# Mutating a minibinder against a bacterial tautomerase family protein

The target was a bacterial protein of the tautomerase family, and the binder was a 74-residue minibinder.

Target sequence: MPYINVRLMEDVLTPEQKQTIAEGITETLVRVIGEPIRGATWVLIDDIRSGQLVIGGDALTTDGVKQLLGSVPAAV

Starting binder sequence: DKKKSFIIILSIQFGGFEITAIFRITSDSDDEFESFVEIQESIYGPEDDDDAKMLRTIFKLIARLILRVIFKNQ

Folding the sequences together gives this model.
């Protein structure tokens, strides 16, 4: 029974985006392994609480992630 | 802020195996350089088993999916 866990900072992605990811993960397993795996596939998307992931003593935050993603050059 | 990172932790448990990948997305916006995304990948777990190789392929496909959702432009 495949169990996939995705952890990422809270409130960065919308619930709709998270559902798209979870459904896409399931389809990826089906594509690689076969349709019988669909019903046995578990996907959990976990939020990391803002301020509770610390790297080198610096706490990462939802606002920091949003600023990062807003600074990435887009095709726009 | 000194440094901004977006961390995505992806783990798969399947067939008695557990593999974890950590993706770190960063941007260097403090210089005259254009902002760009750097993605660092660290994969933990068995490497030599055929099942582990299949899971690593699945990881790569899942990572592409997640990045496309995050950036919308695929």
């Amino acid at each position: 029974m495949p169990y996939i866990n995705v952890r990422l900072m809270e409130d960065v992605l919308t619930p709709e985006q998270k559902q798209t990811i979870a459904e896409g993960i399931t389809e990826t397993l089906v594509r690689v392994i076969g349709e019988p795996i669909r019903g046995a596939t578990w996907v959990l998307i976990d939020d990391i609480r803002s301020g509770q992931l610390v790297i080198g003593g610096d706490a990462l935050t939802t606002d920091g992630v949003k600023q990062l993603l807003g600074s990435v050059p887009a095709a726009v | 802020d000194k440094k901004k990172s977006f961390i995505i932790i992806l783990s798969i448990q399947f067939g008695g195996f557990e593999i974890t990948a950590i993706f770190r997305i960063t941007s260097d916006s403090d210089d005259e350089f254009e902002s760009f995304v750097e993605i660092q990948e660290s994969i933990y777990g068995p490497e030599d088993d055929d099942d582990a190789k299949m899971l690593r392929t699945i990881f790569k496909l899942i990572a592409r999916l997640i990045l496309r959702v995050i950036f919308k432009n695929q």

The site comprised the target's N-terminal strand (Y3 to M9), a helical surface running from Q17 to I37, and a later stretch from L53 to V72. The starting binder paired its first strand with the target's strand and laid its helix against the helical surface. All structures and binding outcomes described here were computed, and none was measured. Each mutation was made in the binder, on the best design so far, and was judged against that design.

## Design 1: S11T

S11T was predicted to be tolerated, with no real change in affinity. Serine and threonine both formed a backbone hydrogen bond with target N5, a contact that leaves the side chain uninvolved. The starting design was retained.

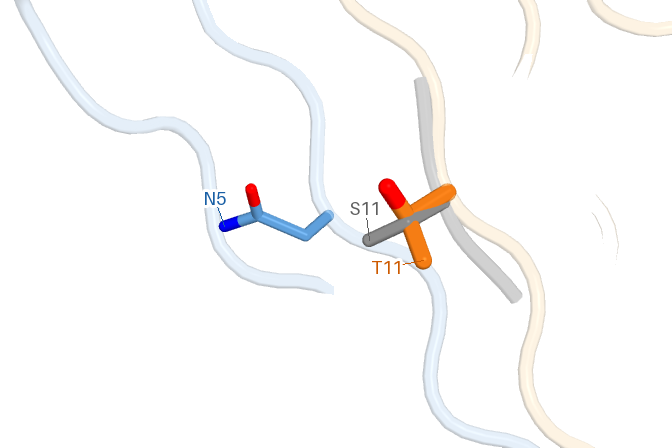
Close-up of S11T beside target N5, with the old side chain in gray, the new one in orange and target residues in blue. Each close-up shows one of several predicted models, with close polar atoms joined by dashes; some don't hold up in repeat predictions, and the text doesn't count them.

## Design 2: S5K

S5K was expected to enhance affinity and was carried forward. The serine, in the binder's first strand, had only grazed target L60, V65 and L68, whereas lysine packed against L60. Its long aliphatic stem probably covered the leucine while leaving the charge exposed. The gain came despite lost packing between binder F14 and target I37, and between binder I66 and target I21.

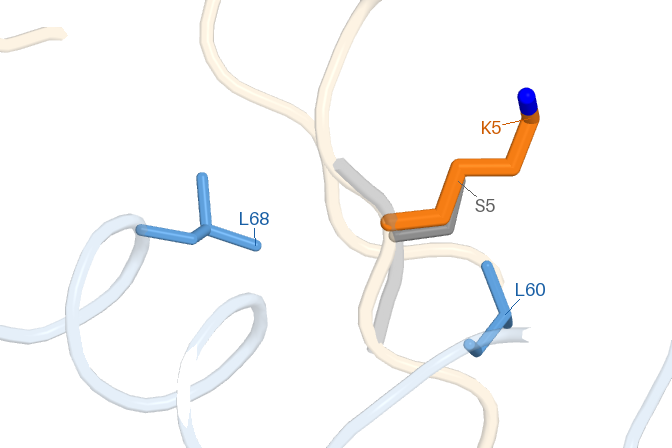
Close-up of S5K with target L60 and L68.

## Design 3: S11T

Repeated alongside K5, S11T was predicted to be damaging and was discarded. The backbone bond to target N5 persisted, and binder F71 gained packing on target L69, so the contacts did not explain the decline.

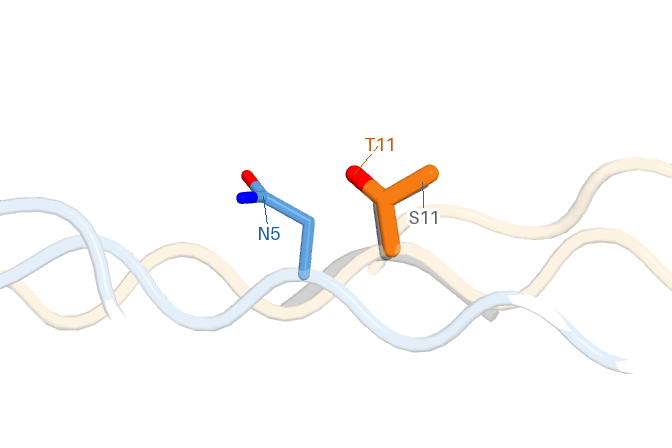
Close-up of S11T with target N5.

## Design 4: T57R

T57R, in the binder's helix, left predicted affinity essentially unchanged. Threonine had made no lasting target contact, while arginine brought a positive charge close to target R31. Any repulsion was apparently mild, but the mutation offered nothing and was not kept.

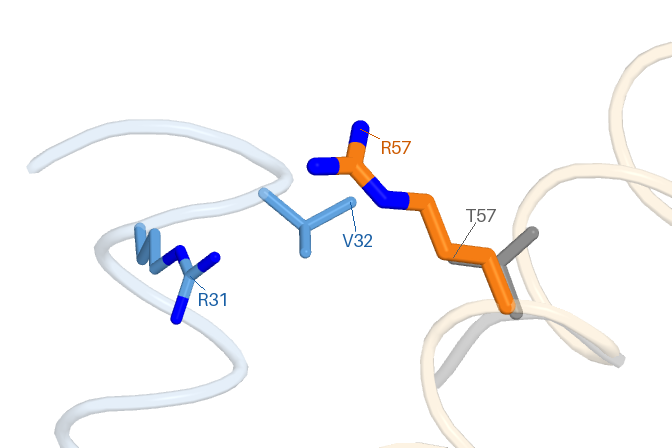
Close-up of T57R with target R31 and V32.

## Design 5: R24K

In the binder's second strand, R24K was predicted to be tolerated. Neither residue engaged the target consistently, and the exchange preserved the positive charge. R24 stayed.

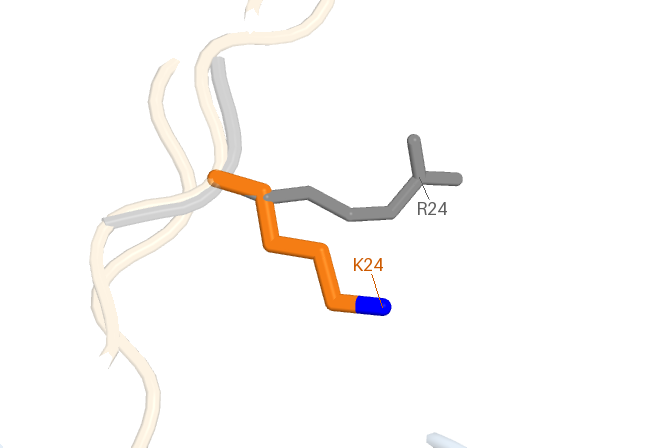
Close-up of R24K, with no target residue near enough to be drawn.

## Design 6: K4N

K4N was expected to have little effect on affinity. This loop lysine had packed on target G64 and Q67 and hydrogen-bonded to Q67. Asparagine kept the G64 packing and bonded to the G64 backbone instead. One polar contact seemed to substitute for another, and K4 was retained.

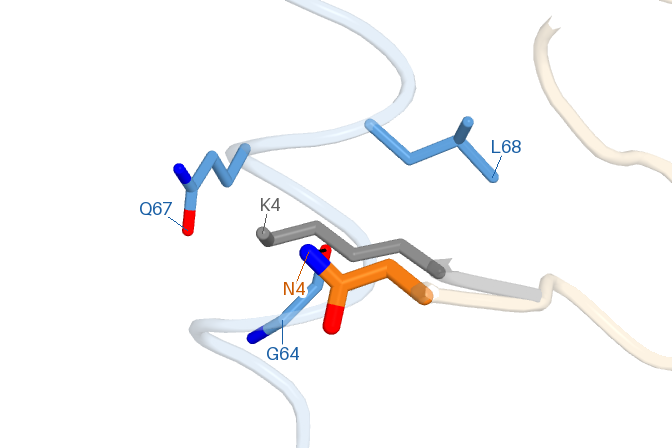
Close-up of K4N with target G64, Q67 and L68.

## Design 7: F14L

The prediction for F14L was neutral. Leucine packed on target P2 and I33 as phenylalanine had, suggesting that this strand position could use either an aromatic or an aliphatic group. Binder I58 lost its packing on target L29, and the mutation was not adopted.

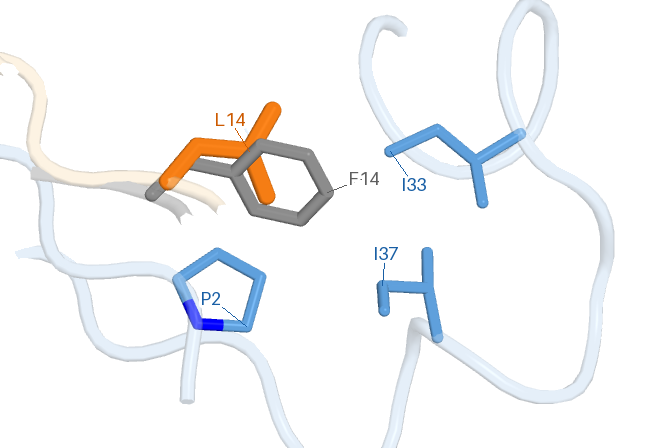
Close-up of F14L with target P2, I33 and I37.

## Design 8: S27I

S27I was expected to reduce affinity sharply and was dropped. Isoleucine, in the second strand, packed on target L68, which serine had only brushed, and binder I66, I70 and F71 gained contacts. However, binder F6 lost its packing on target L8 and L69, and binder K4 lost target Q67. The added bulk may have displaced these neighbors, making the new hydrophobic contact a poor trade.

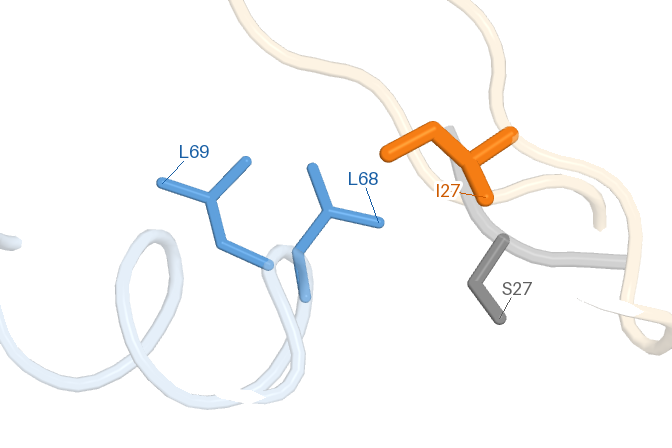
Close-up of S27I with target L68 and L69.

## Design 9: I9V

I9V, in the first strand, was predicted to be severely damaging. Valine preserved the backbone hydrogen bond to target R7, and binder I66 and F71 even gained packing on target I21 and L69. The contacts gave no reason for so large an effect from removing one carbon. I9 was kept.

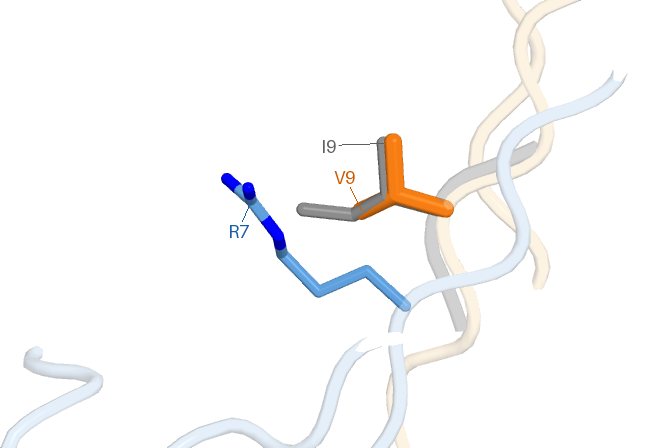
Close-up of I9V with target R7.

## Design 10: I70A

A reduction in affinity was expected for I70A. Near the end of the binder's helix, isoleucine had packed on target L69, whereas alanine scarcely reached L69 or L13. The lost hydrophobic cover probably outweighed the packing gained by binder L10, F14 and I66, and the mutation was discarded.

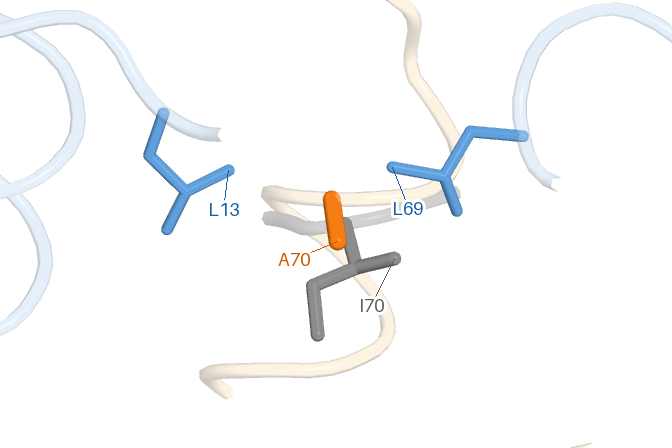
Close-up of I70A with target L13 and L69.

## Design 11: D51L

D51L was predicted to be advantageous and joined S5K in the best design so far. Neither residue at this helix position touched the target steadily. Elsewhere, binder K2 formed a salt bridge with target D58, and binder F14 regained target I37. The benefit was presumably indirect: leucine favors helices more than aspartate does, and it removed a charge from an acidic stretch of the binder.

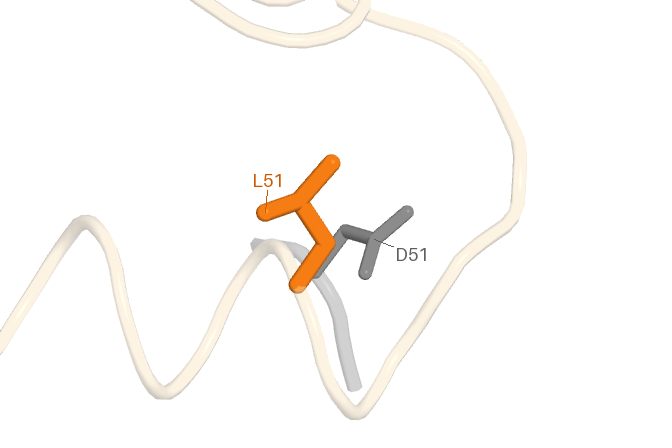
Close-up of D51L, with no target residue near enough to be drawn.

## Design 12: F6Y

F6Y was predicted to be tolerated, though without benefit. Phenylalanine had lain against target L8, V12, V65 and L69, and tyrosine kept all but L8. The shared aromatic ring probably preserved enough packing in this nonpolar patch. F6 was retained.

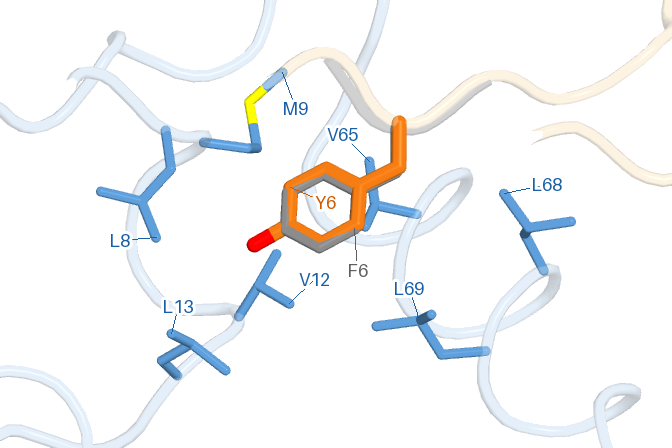
Close-up of F6Y with target L8, M9, V12, L13, V65, L68 and L69.

## Design 13: K5S

The reversion K5S was expected to reduce affinity. Packing on target L60 gave way to glancing contacts with L60, V65 and L68. This mirrored design 2 and supported the inference that lysine helped through its reach, so K5 stayed.

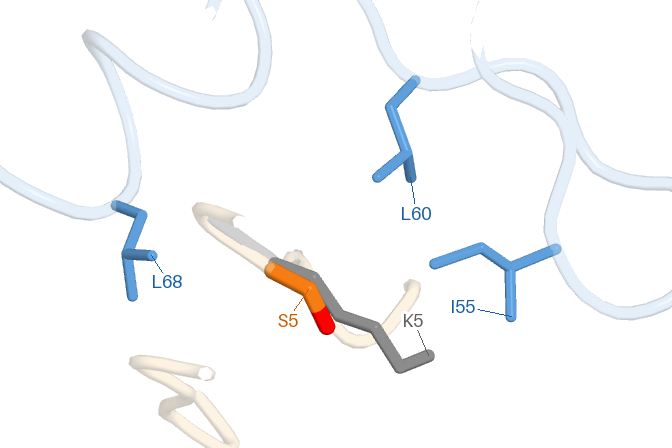
Close-up of K5S with target I55, L60 and L68.

## Design 14: S11T

With both K5 and L51 present, S11T made no appreciable difference to predicted affinity. The backbone bond to target N5 held, and binder F33 gained packing on target P73. Having brought no benefit in any of these backgrounds, threonine was again set aside.

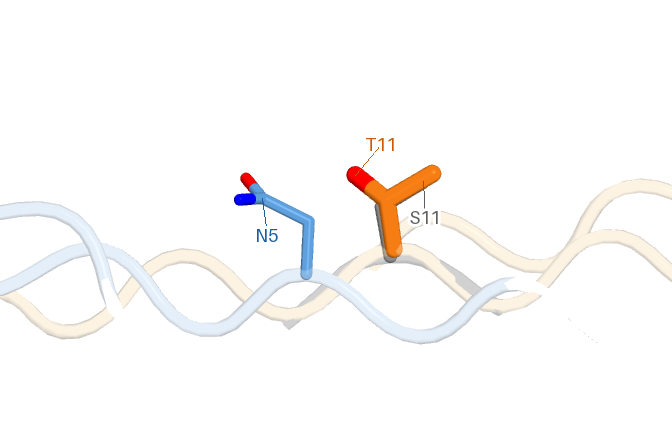
Close-up of S11T with target N5.

## Design 15: L10S

L10S was predicted to be highly damaging and was not kept. Leucine, in the first strand, had only skimmed target I4, N5 and V6. Serine packed on V6, and binder I70 and F71 gained contacts, but the salt bridge from binder K2 to target D58 disappeared. Leucine may have supported the binder's own hydrophobic core, a role that a small polar residue would fill poorly.

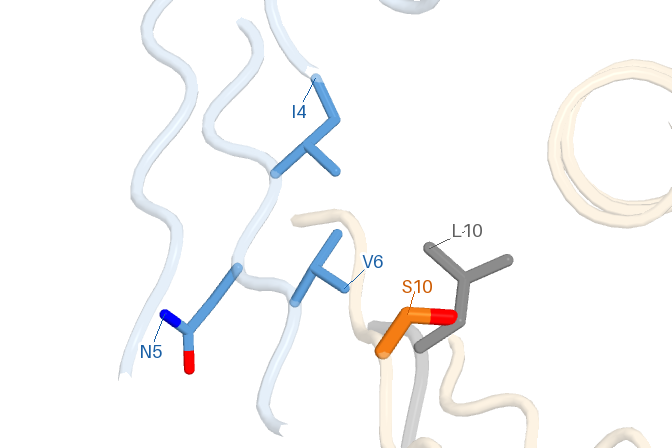
Close-up of L10S with target I4, N5 and V6.

## Design 16: I25G

I25G was expected to reduce affinity. Both residues made only marginal contact with target L68, yet binder F6 lost target L8 and V12, and binder K2 lost its salt bridge to target D58. Glycine is flexible and a poor strand former, so it may have loosened the second strand and the sheet around it. The isoleucine was retained.

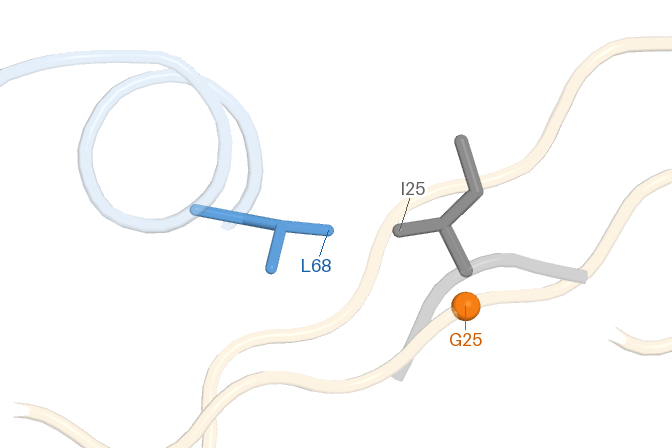
Close-up of I25G with target L68.

## Design 17: I9Y

I9Y was predicted to be tolerated, with affinity about level, and was not adopted. Tyrosine maintained the backbone bond to target R7 and also packed against that residue, while binder I8 gained packing on target L8. Set beside design 9, this suggested that the position accepted added bulk more readily than a loss of it.

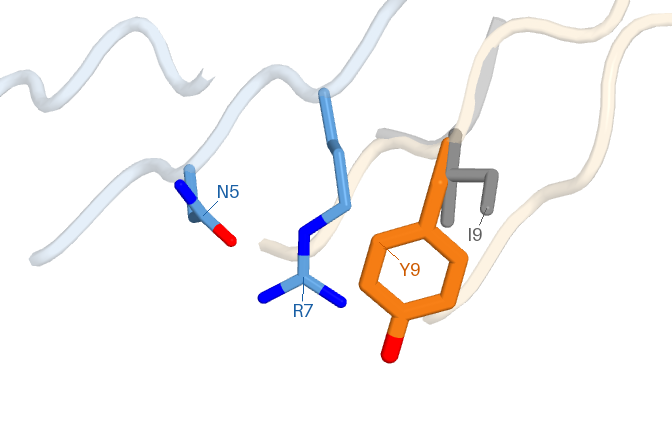
Close-up of I9Y with target N5 and R7.

## The final design and the target's preferences

The best design overall was design 11, which carried S5K and D51L. It was predicted to bind far better than the starting design, and its interface was modelled with confidence.

Final binder sequence: DKKKKFIIILSIQFGGFEITAIFRITSDSDDEFESFVEIQESIYGPEDDDLAKMLRTIFKLIARLILRVIFKNQ

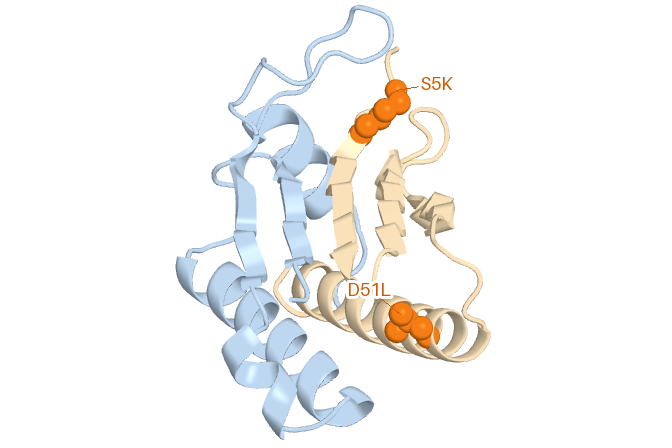
The final complex, with the target in pale blue, the binder in pale orange and the side chains that differ from the start as orange spheres.

The predictions favored a binder that paired with the target's N-terminal strand and covered the nonpolar surfaces beside it. Binder I9, S11 and Q13 supplied backbone hydrogen bonds to target R7, N5 and Y3. Along the same strand, position 5 benefited from a long side chain reaching target L60, position 6 accepted either phenylalanine or tyrosine against V12, V65 and L69, and position 14 accepted phenylalanine or leucine against P2 and I33. Binder I7 covered target L53 and I55, and binder I12 covered target I4, although neither was varied.

The binder's helix presented hydrophobic M54, I58, L61, I62, L65, I66 and V69, mainly to the target surface from Q17 to I33. These too were untested, but binder position 70 favored isoleucine over alanine against target L69. At the periphery, binder K2 paired with target D58, position 4 accepted lysine or asparagine, and leucine was preferred to aspartate at position 51.

The predictions argued against shrinking binder I9, L10, I25 or I70, even where direct contact with the target was slight, and against enlarging binder S27 to isoleucine. Threonine at position 11 and arginine at position 57, near target R31, offered no advantage. A new contact was not enough in itself: the predictions favored mutations that added to the interface while keeping the first strand well supported.